# Changing a minibinder against an Escherichia coli FHIPEP family protein

Target sequence: MKYPDLLKEILRYITVQRISEVIQRLILERISVRNMRLVMEALALWSPREKDIITLVEHVRGALGRYICHKFSYSGEIKAIVISPEIEDRIRDGVRPTAGGTFLNLDASEAEMILDNFKLALSGINIPIKDIILLGSVDIRRFIKKLIESSYRDLEVLSYGELTENVPVNILKTI

Starting binder: MKFDDLGLDFSGELTDDDLRAMARELLKESPSKESAENFVKIMKNPKAGPKNVIRLVELQLELEDEEERRR

Backbone model:
Amino acid sequence: MKYPDLLKEILRYITVQRISEVIQRLILERISVRNMRLVMEALALWSPREKDIITLVEHVRGALGRYICHKFSYSGEIKAIVISPEIEDRIRDGVRPTAGGTFLNLDASEAEMILDNFKLALSGINIPIKDIILLGSVDIRRFIKKLIESSYRDLEVLSYGELTENVPVNILKTI
Amino acid sequence: MKFDDLGLDFSGELTDDDLRAMARELLKESPSKESAENFVKIMKNPKAGPKNVIRLVELQLELEDEEERRR
């Protein structure tokens, strides 16, 4: 950080309300903000370019990748179920922009089909759900989490943008 | 200690000591779900929430600067 008052500089580009919303969304997904300087530096970098709050949060998560990878590492690696491009495209096709924001709108049969694929993949794995993550593309990570959260509350979703080179990824299955 | 055990006033501006206590609980590597939800309730307060967030950020940045200088 080059400024004597990092927070004062950031407030040129982003409101207090938006800083609050970013921090709230991180904490709600149980991502620590204990390295506050890193969070604020990411906000300074991305706030001029990104006005959508949800996308801004994804960039901040990317900046926190080292800490996120450490949190979800067990026995020195991230144990991941990868989501196939075909399933990701189906989820992506269900994403709807509206005046009130962007949300996931899949019909019930398609949502059930996708959830059945998650269920099948998990049934073949002898590792506790809390020790596994789903791995998907940055643009749909939050929608994947939204899709599964009612059925798999403890199953976390990471994006490729949050992975770091110093934590190996063990791919358990692709769905 | 859970966040809700601190007796914090969800409707008002928090003192620096309140914010430091909240930070110790919430800024752990893995905050509890209950603490995370209570944090969100406090920070959504339209009058005091933004001020509490900014003061929390200031206090944490000061702490991080102090820790860096000691190294």

All structures and binding effects here are predictions, not measurements, and may be mistaken.

1. What does E29->M/L61->F/E68->L do to the starting binder? Computed binding goes down, so the start remains the current lead. In binder helix 3, F61 keeps leucine's contacts with target M36, R37 and M40 and adds Y3, while L68 gives up a salt bridge to target R37. Loop residue M29 gains a backbone hydrogen bond to target Y67. The bulky ring or the lost charge pair may outweigh these gains.

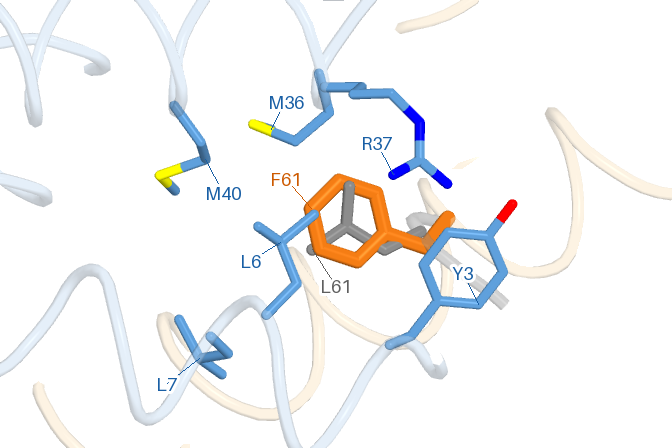
L61->F beside target Y3, M36, R37 and M40, with the old side chain gray, the new one orange and target residues blue. Dashes in these pictures mark polar contacts in a single prediction; the text goes by what most predictions agree on, which may be fewer bonds.

2. How does L27->M fare? It comes out ahead in the prediction and becomes the current lead. In helix 1, leucine touched target V33 and R34 and made a backbone hydrogen bond to S32; methionine keeps only R34. Binder L26 and Q60 now engage target V33, and binder V53 reaches target V16, so the flexible side chain may let the binder settle better.

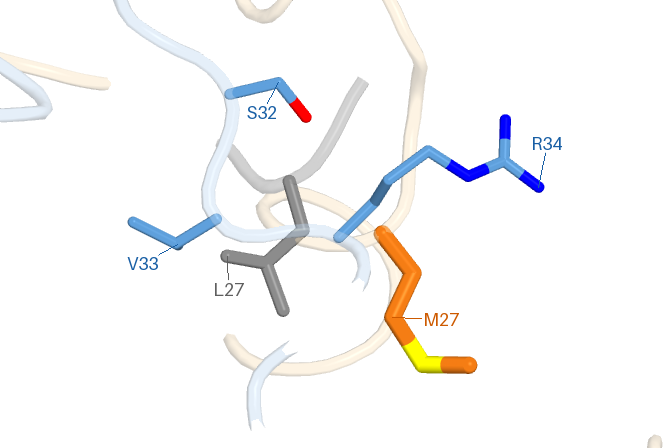
L27->M near target S32, V33 and R34.

3. What follows from P50->R/L61->W/E62->Y? Computed binding falls, and the mutant is dropped. R50 touches target V16 as proline did, and Y62 finds no lasting partner. W61 trades target Y3 and M36 for L7 and M40, which suggests that its large ring sits poorly in leucine's place.

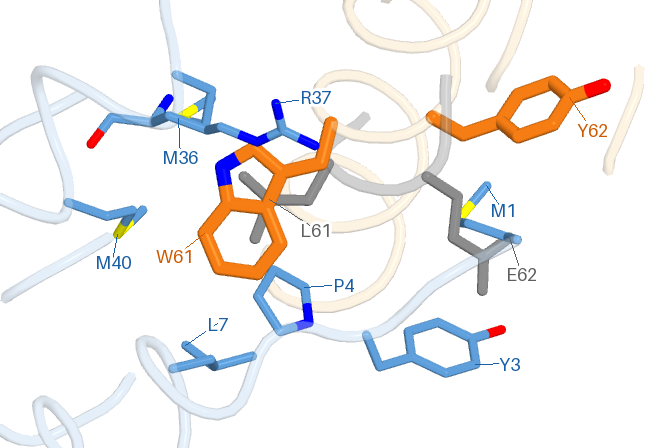
L61->W/E62->Y among target Y3, L7, M36, R37 and M40.

4. How does V57->A/E58->I/E64->I compare? It comes out far behind in the prediction. In helix 3, A57 no longer reaches target M40, I58 still meets target L7, and I64 cannot hydrogen-bond to the backbone of target M36 and R37. A gap left by the smaller alanine is a plausible cost, though no change is isolated.

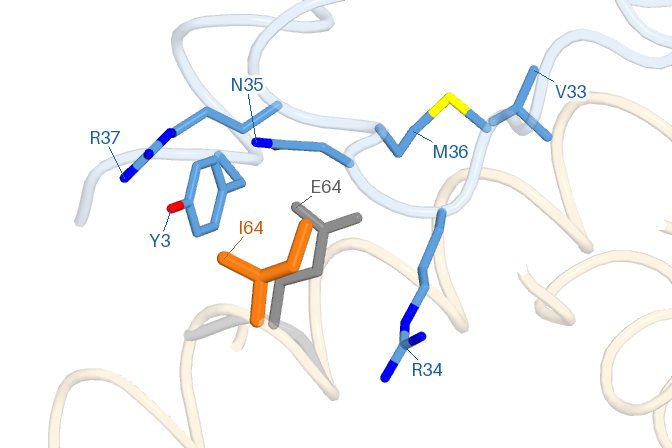
E64->I beside target N35, M36 and R37.

5. What about L61->Y alone? Computed binding goes down, and leucine stays. Tyrosine adds target M40 to the existing contacts, but binder E64 loses its hold on target M36. The ring probably crowds this patch, a reading that also fits the phenylalanine and tryptophan mutants.

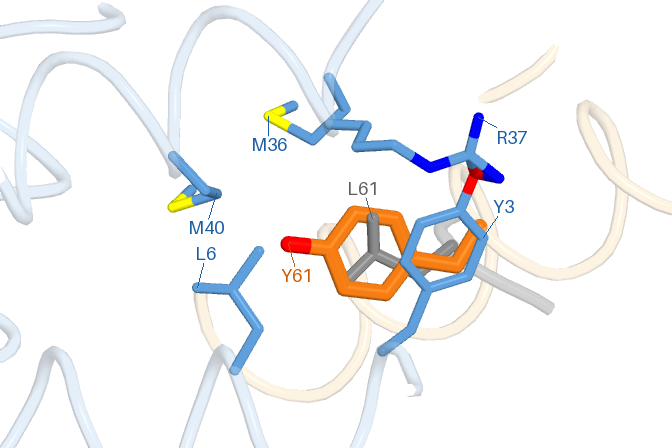
L61->Y with target Y3, M36, R37 and M40.

6. Where does E29->K/M43->Q/R69->K land? It falls behind the current lead in the prediction. In helix 2, Q43 turns a packing contact with target Q24 into a hydrogen bond and also touches target S20. K29 only grazes target S32, and position 69 stays unengaged. These contacts do not explain the decline.

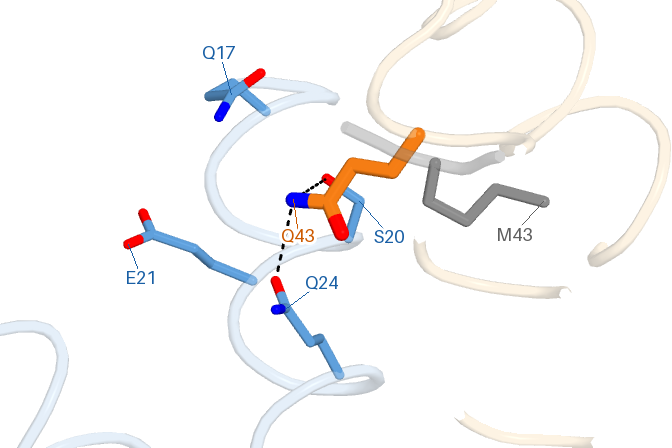
M43->Q near target Q17, S20, E21 and Q24.

7. What happens with L26->M/K28->L/V57->A? Computed binding drops sharply. Previously, binder L26 lay against target I27 and V33, and binder V57 against target M36 and M40. The mutant cannot be placed reliably, so its contacts are unknown. Sharing V57->A with mutant 4 makes that change a suspect, without proving it responsible.

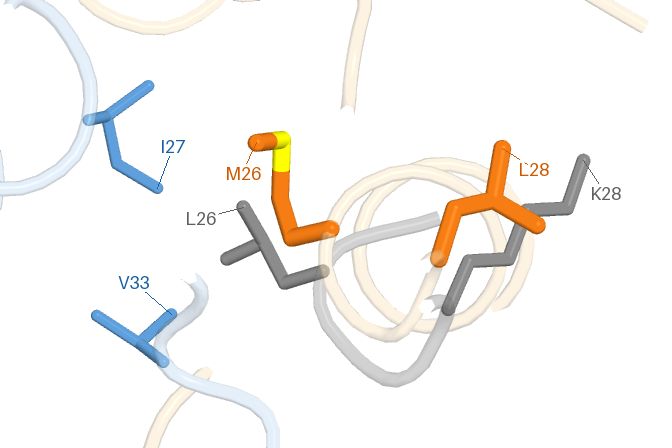
L26->M/K28->L with target I27 and V33.

8. What is the effect of M43->T? Computed binding holds about level, and methionine is retained. Like glutamine, threonine touches target S20 and hydrogen-bonds to target Q24, which methionine simply leaned on. A polar residue seems acceptable here, hinting that mutant 6 may have suffered from its other changes.

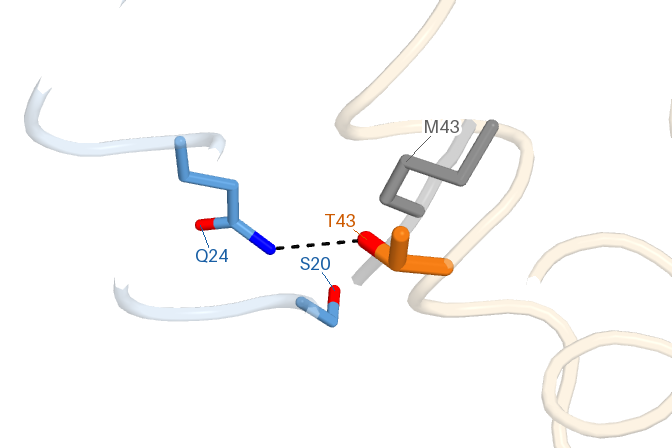
M43->T beside target S20 and Q24.

9. How does K33->R/P50->H/L61->M perform? It roughly ties in the prediction and is not kept. R33 remains near the like charge of target R153 and also approaches target R30, while H50 still touches target V16. M61 preserves leucine's contacts and adds a backbone hydrogen bond to target Y3, suggesting that a flexible nonpolar chain fits where rings struggle.

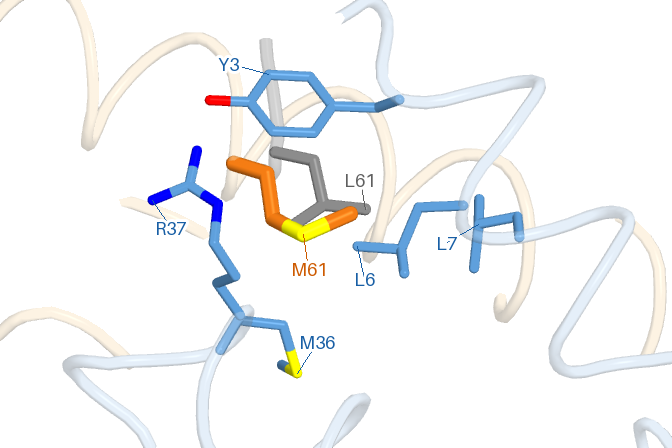
L61->M among target Y3, L7, M36 and R37.

10. What does E37->L do? Computed binding is essentially unchanged, so the current lead stands. The glutamate in helix 2 had no stable partner, and leucine merely brushes target L28, probably burying too little surface to matter.

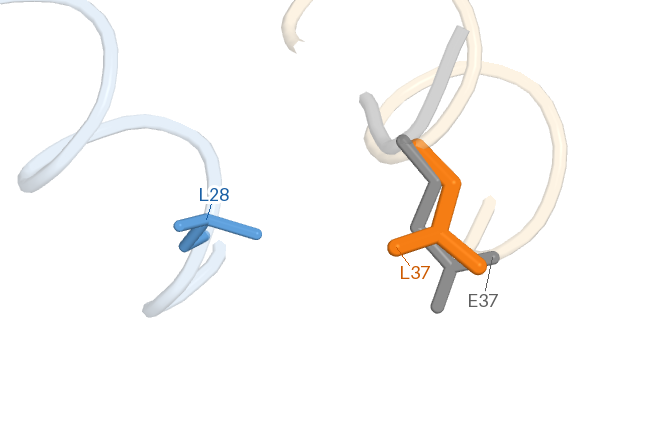
E37->L near target L28.

11. How does L26->R/K28->I/E62->G turn out? It comes out behind in the prediction. R26 only skims target I27 and V33, where leucine fitted closely, and neither I28 nor G62 holds a target contact. Putting a charge by nonpolar residues may be costly, and glycine may also loosen helix 3.

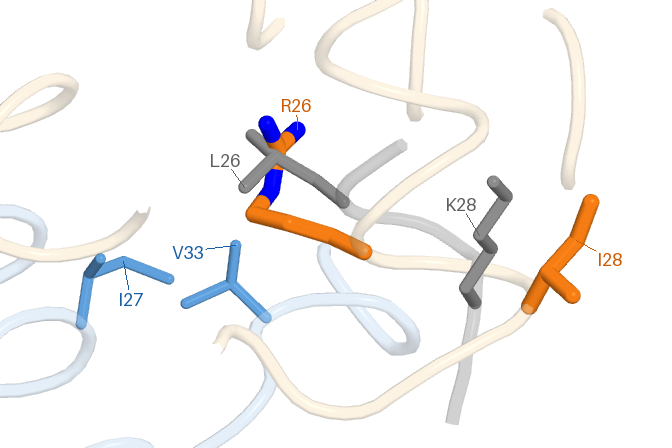
L26->R/K28->I with target I27 and V33.

12. What comes of V53->L/Q60->M/E64->Q? Computed binding goes up, and all three helix 3 changes enter the current lead. The longer L53 reaches target I19 as well as V16 and S20. M60 exchanges a hydrogen bond to the backbone of target V33 for packing against that residue. Q64 keeps the bonds to the backbone of target M36 and R37 and adds one to N35. Fuller nonpolar packing may explain the gain, but the credit cannot be divided.

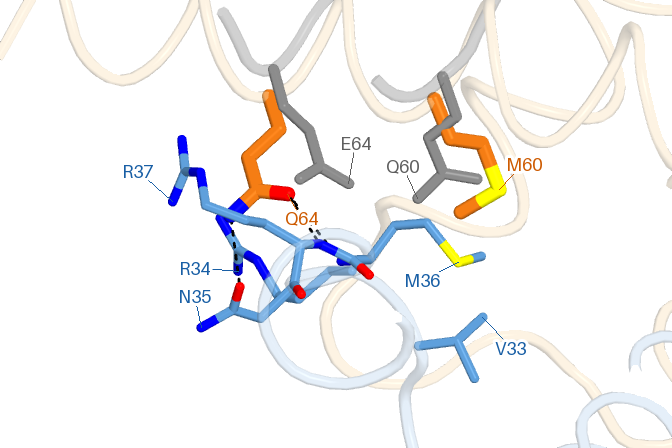
Q60->M/E64->Q along target V33, R34, N35, M36 and R37.

13. Where does M27->W/K44->E/E67->P stand? It trails the current lead in the prediction. W27 stays against target R34 and adds a backbone hydrogen bond, while E44 loses a faint contact with target Q24. P67 removes a salt bridge to target R34, and binder E68 loses its bridge to target R37, although binder D65 gains one. Proline may distort the end of helix 3 besides removing a useful charge.

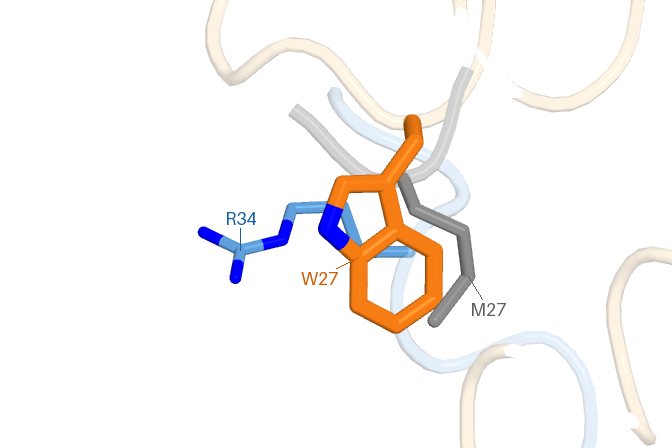
M27->W beside target R34.

14. What does Q64->K change? Computed binding stays about the same, and glutamine is kept. Lysine loses the hydrogen bonds to target N35, M36 and R37 and sits near the like charge of target R34. The contacts do not explain this tolerance, which cautions against crediting those bonds for the outcomes of mutants 4 and 12.

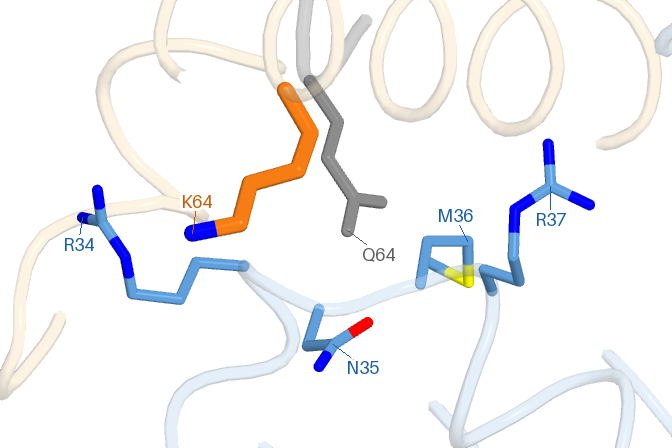
Q64->K near target R34, N35, M36 and R37.

15. How does K33->E/L53->A/L61->N fare? Computed binding goes down steeply. E33 removes a like-charge pairing with target R153 and touches target L28. However, A53 loses target I19 and S20 and scarcely reaches V16, while polar N61 keeps target Y3 but loses M36 and R37. Stripping nonpolar bulk from helix 3 is the likely cause.

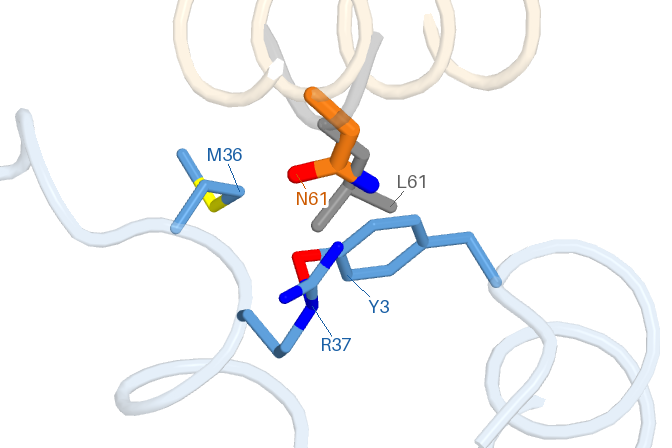
L61->N with target Y3, M36 and R37.

16. What results from S30->D/F39->L/V40->R? It comes out ahead in the prediction and becomes the current lead. In the loop, D30 forms a salt bridge with target K71, which serine hardly reached, and binder E29 now engages target K71 and Y67. In helix 2, L39 keeps target I23 and Q24 but releases I27, while R40 replaces valine's packing against target Q24 and L28 with a hydrogen bond to Q24. The new polar contacts may together outweigh the lost packing.

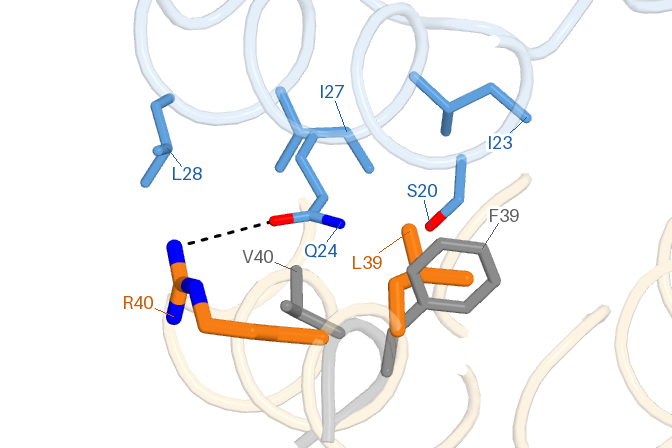
F39->L/V40->R near target I23, Q24, I27 and L28, with the old binder overlaid on the new pose.

The best design carries L27->M/S30->D/F39->L/V40->R/V53->L/Q60->M/E64->Q and comes out far ahead of the start in the prediction, with a confidently modelled interface.

Final binder: MKFDDLGLDFSGELTDDDLRAMARELMKEDPSKESAENLRKIMKNPKAGPKNLIRLVELMLELQDEEERRR

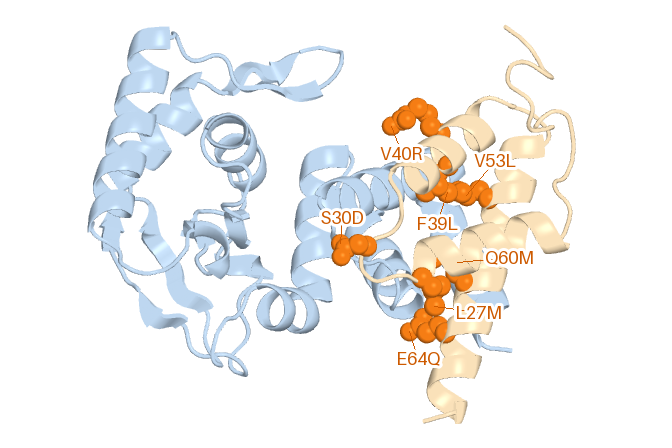
The final complex, with the target pale blue, the binder pale orange and side chains that differ from the start as orange spheres.

Against this target, the predictions favor a nonpolar face on binder helix 3: leucine at 53 against target V16, I19 and S20, valine at 57 against target M36 and M40, methionine at 60 against target M36, and leucine or methionine at 61 by target Y3, M36 and R37. Methionine at binder 27, beside target R34, is the only gain traced to a single change.

Around that face, the favored design pairs acidic binder residues with basic target ones, 29 and 30 with K71, 67 with R34, and 65 and 68 with R37, and offers target Q24 a hydrogen bond from binder R40. Binder positions 37, 43 and 64 each tolerate a quite different side chain. The predictions argue against aromatic rings at binder 61 and, on the weaker evidence of combined changes, against alanine at 53 or 57, asparagine at 61, arginine at 26, and new glycines or prolines within helix 3.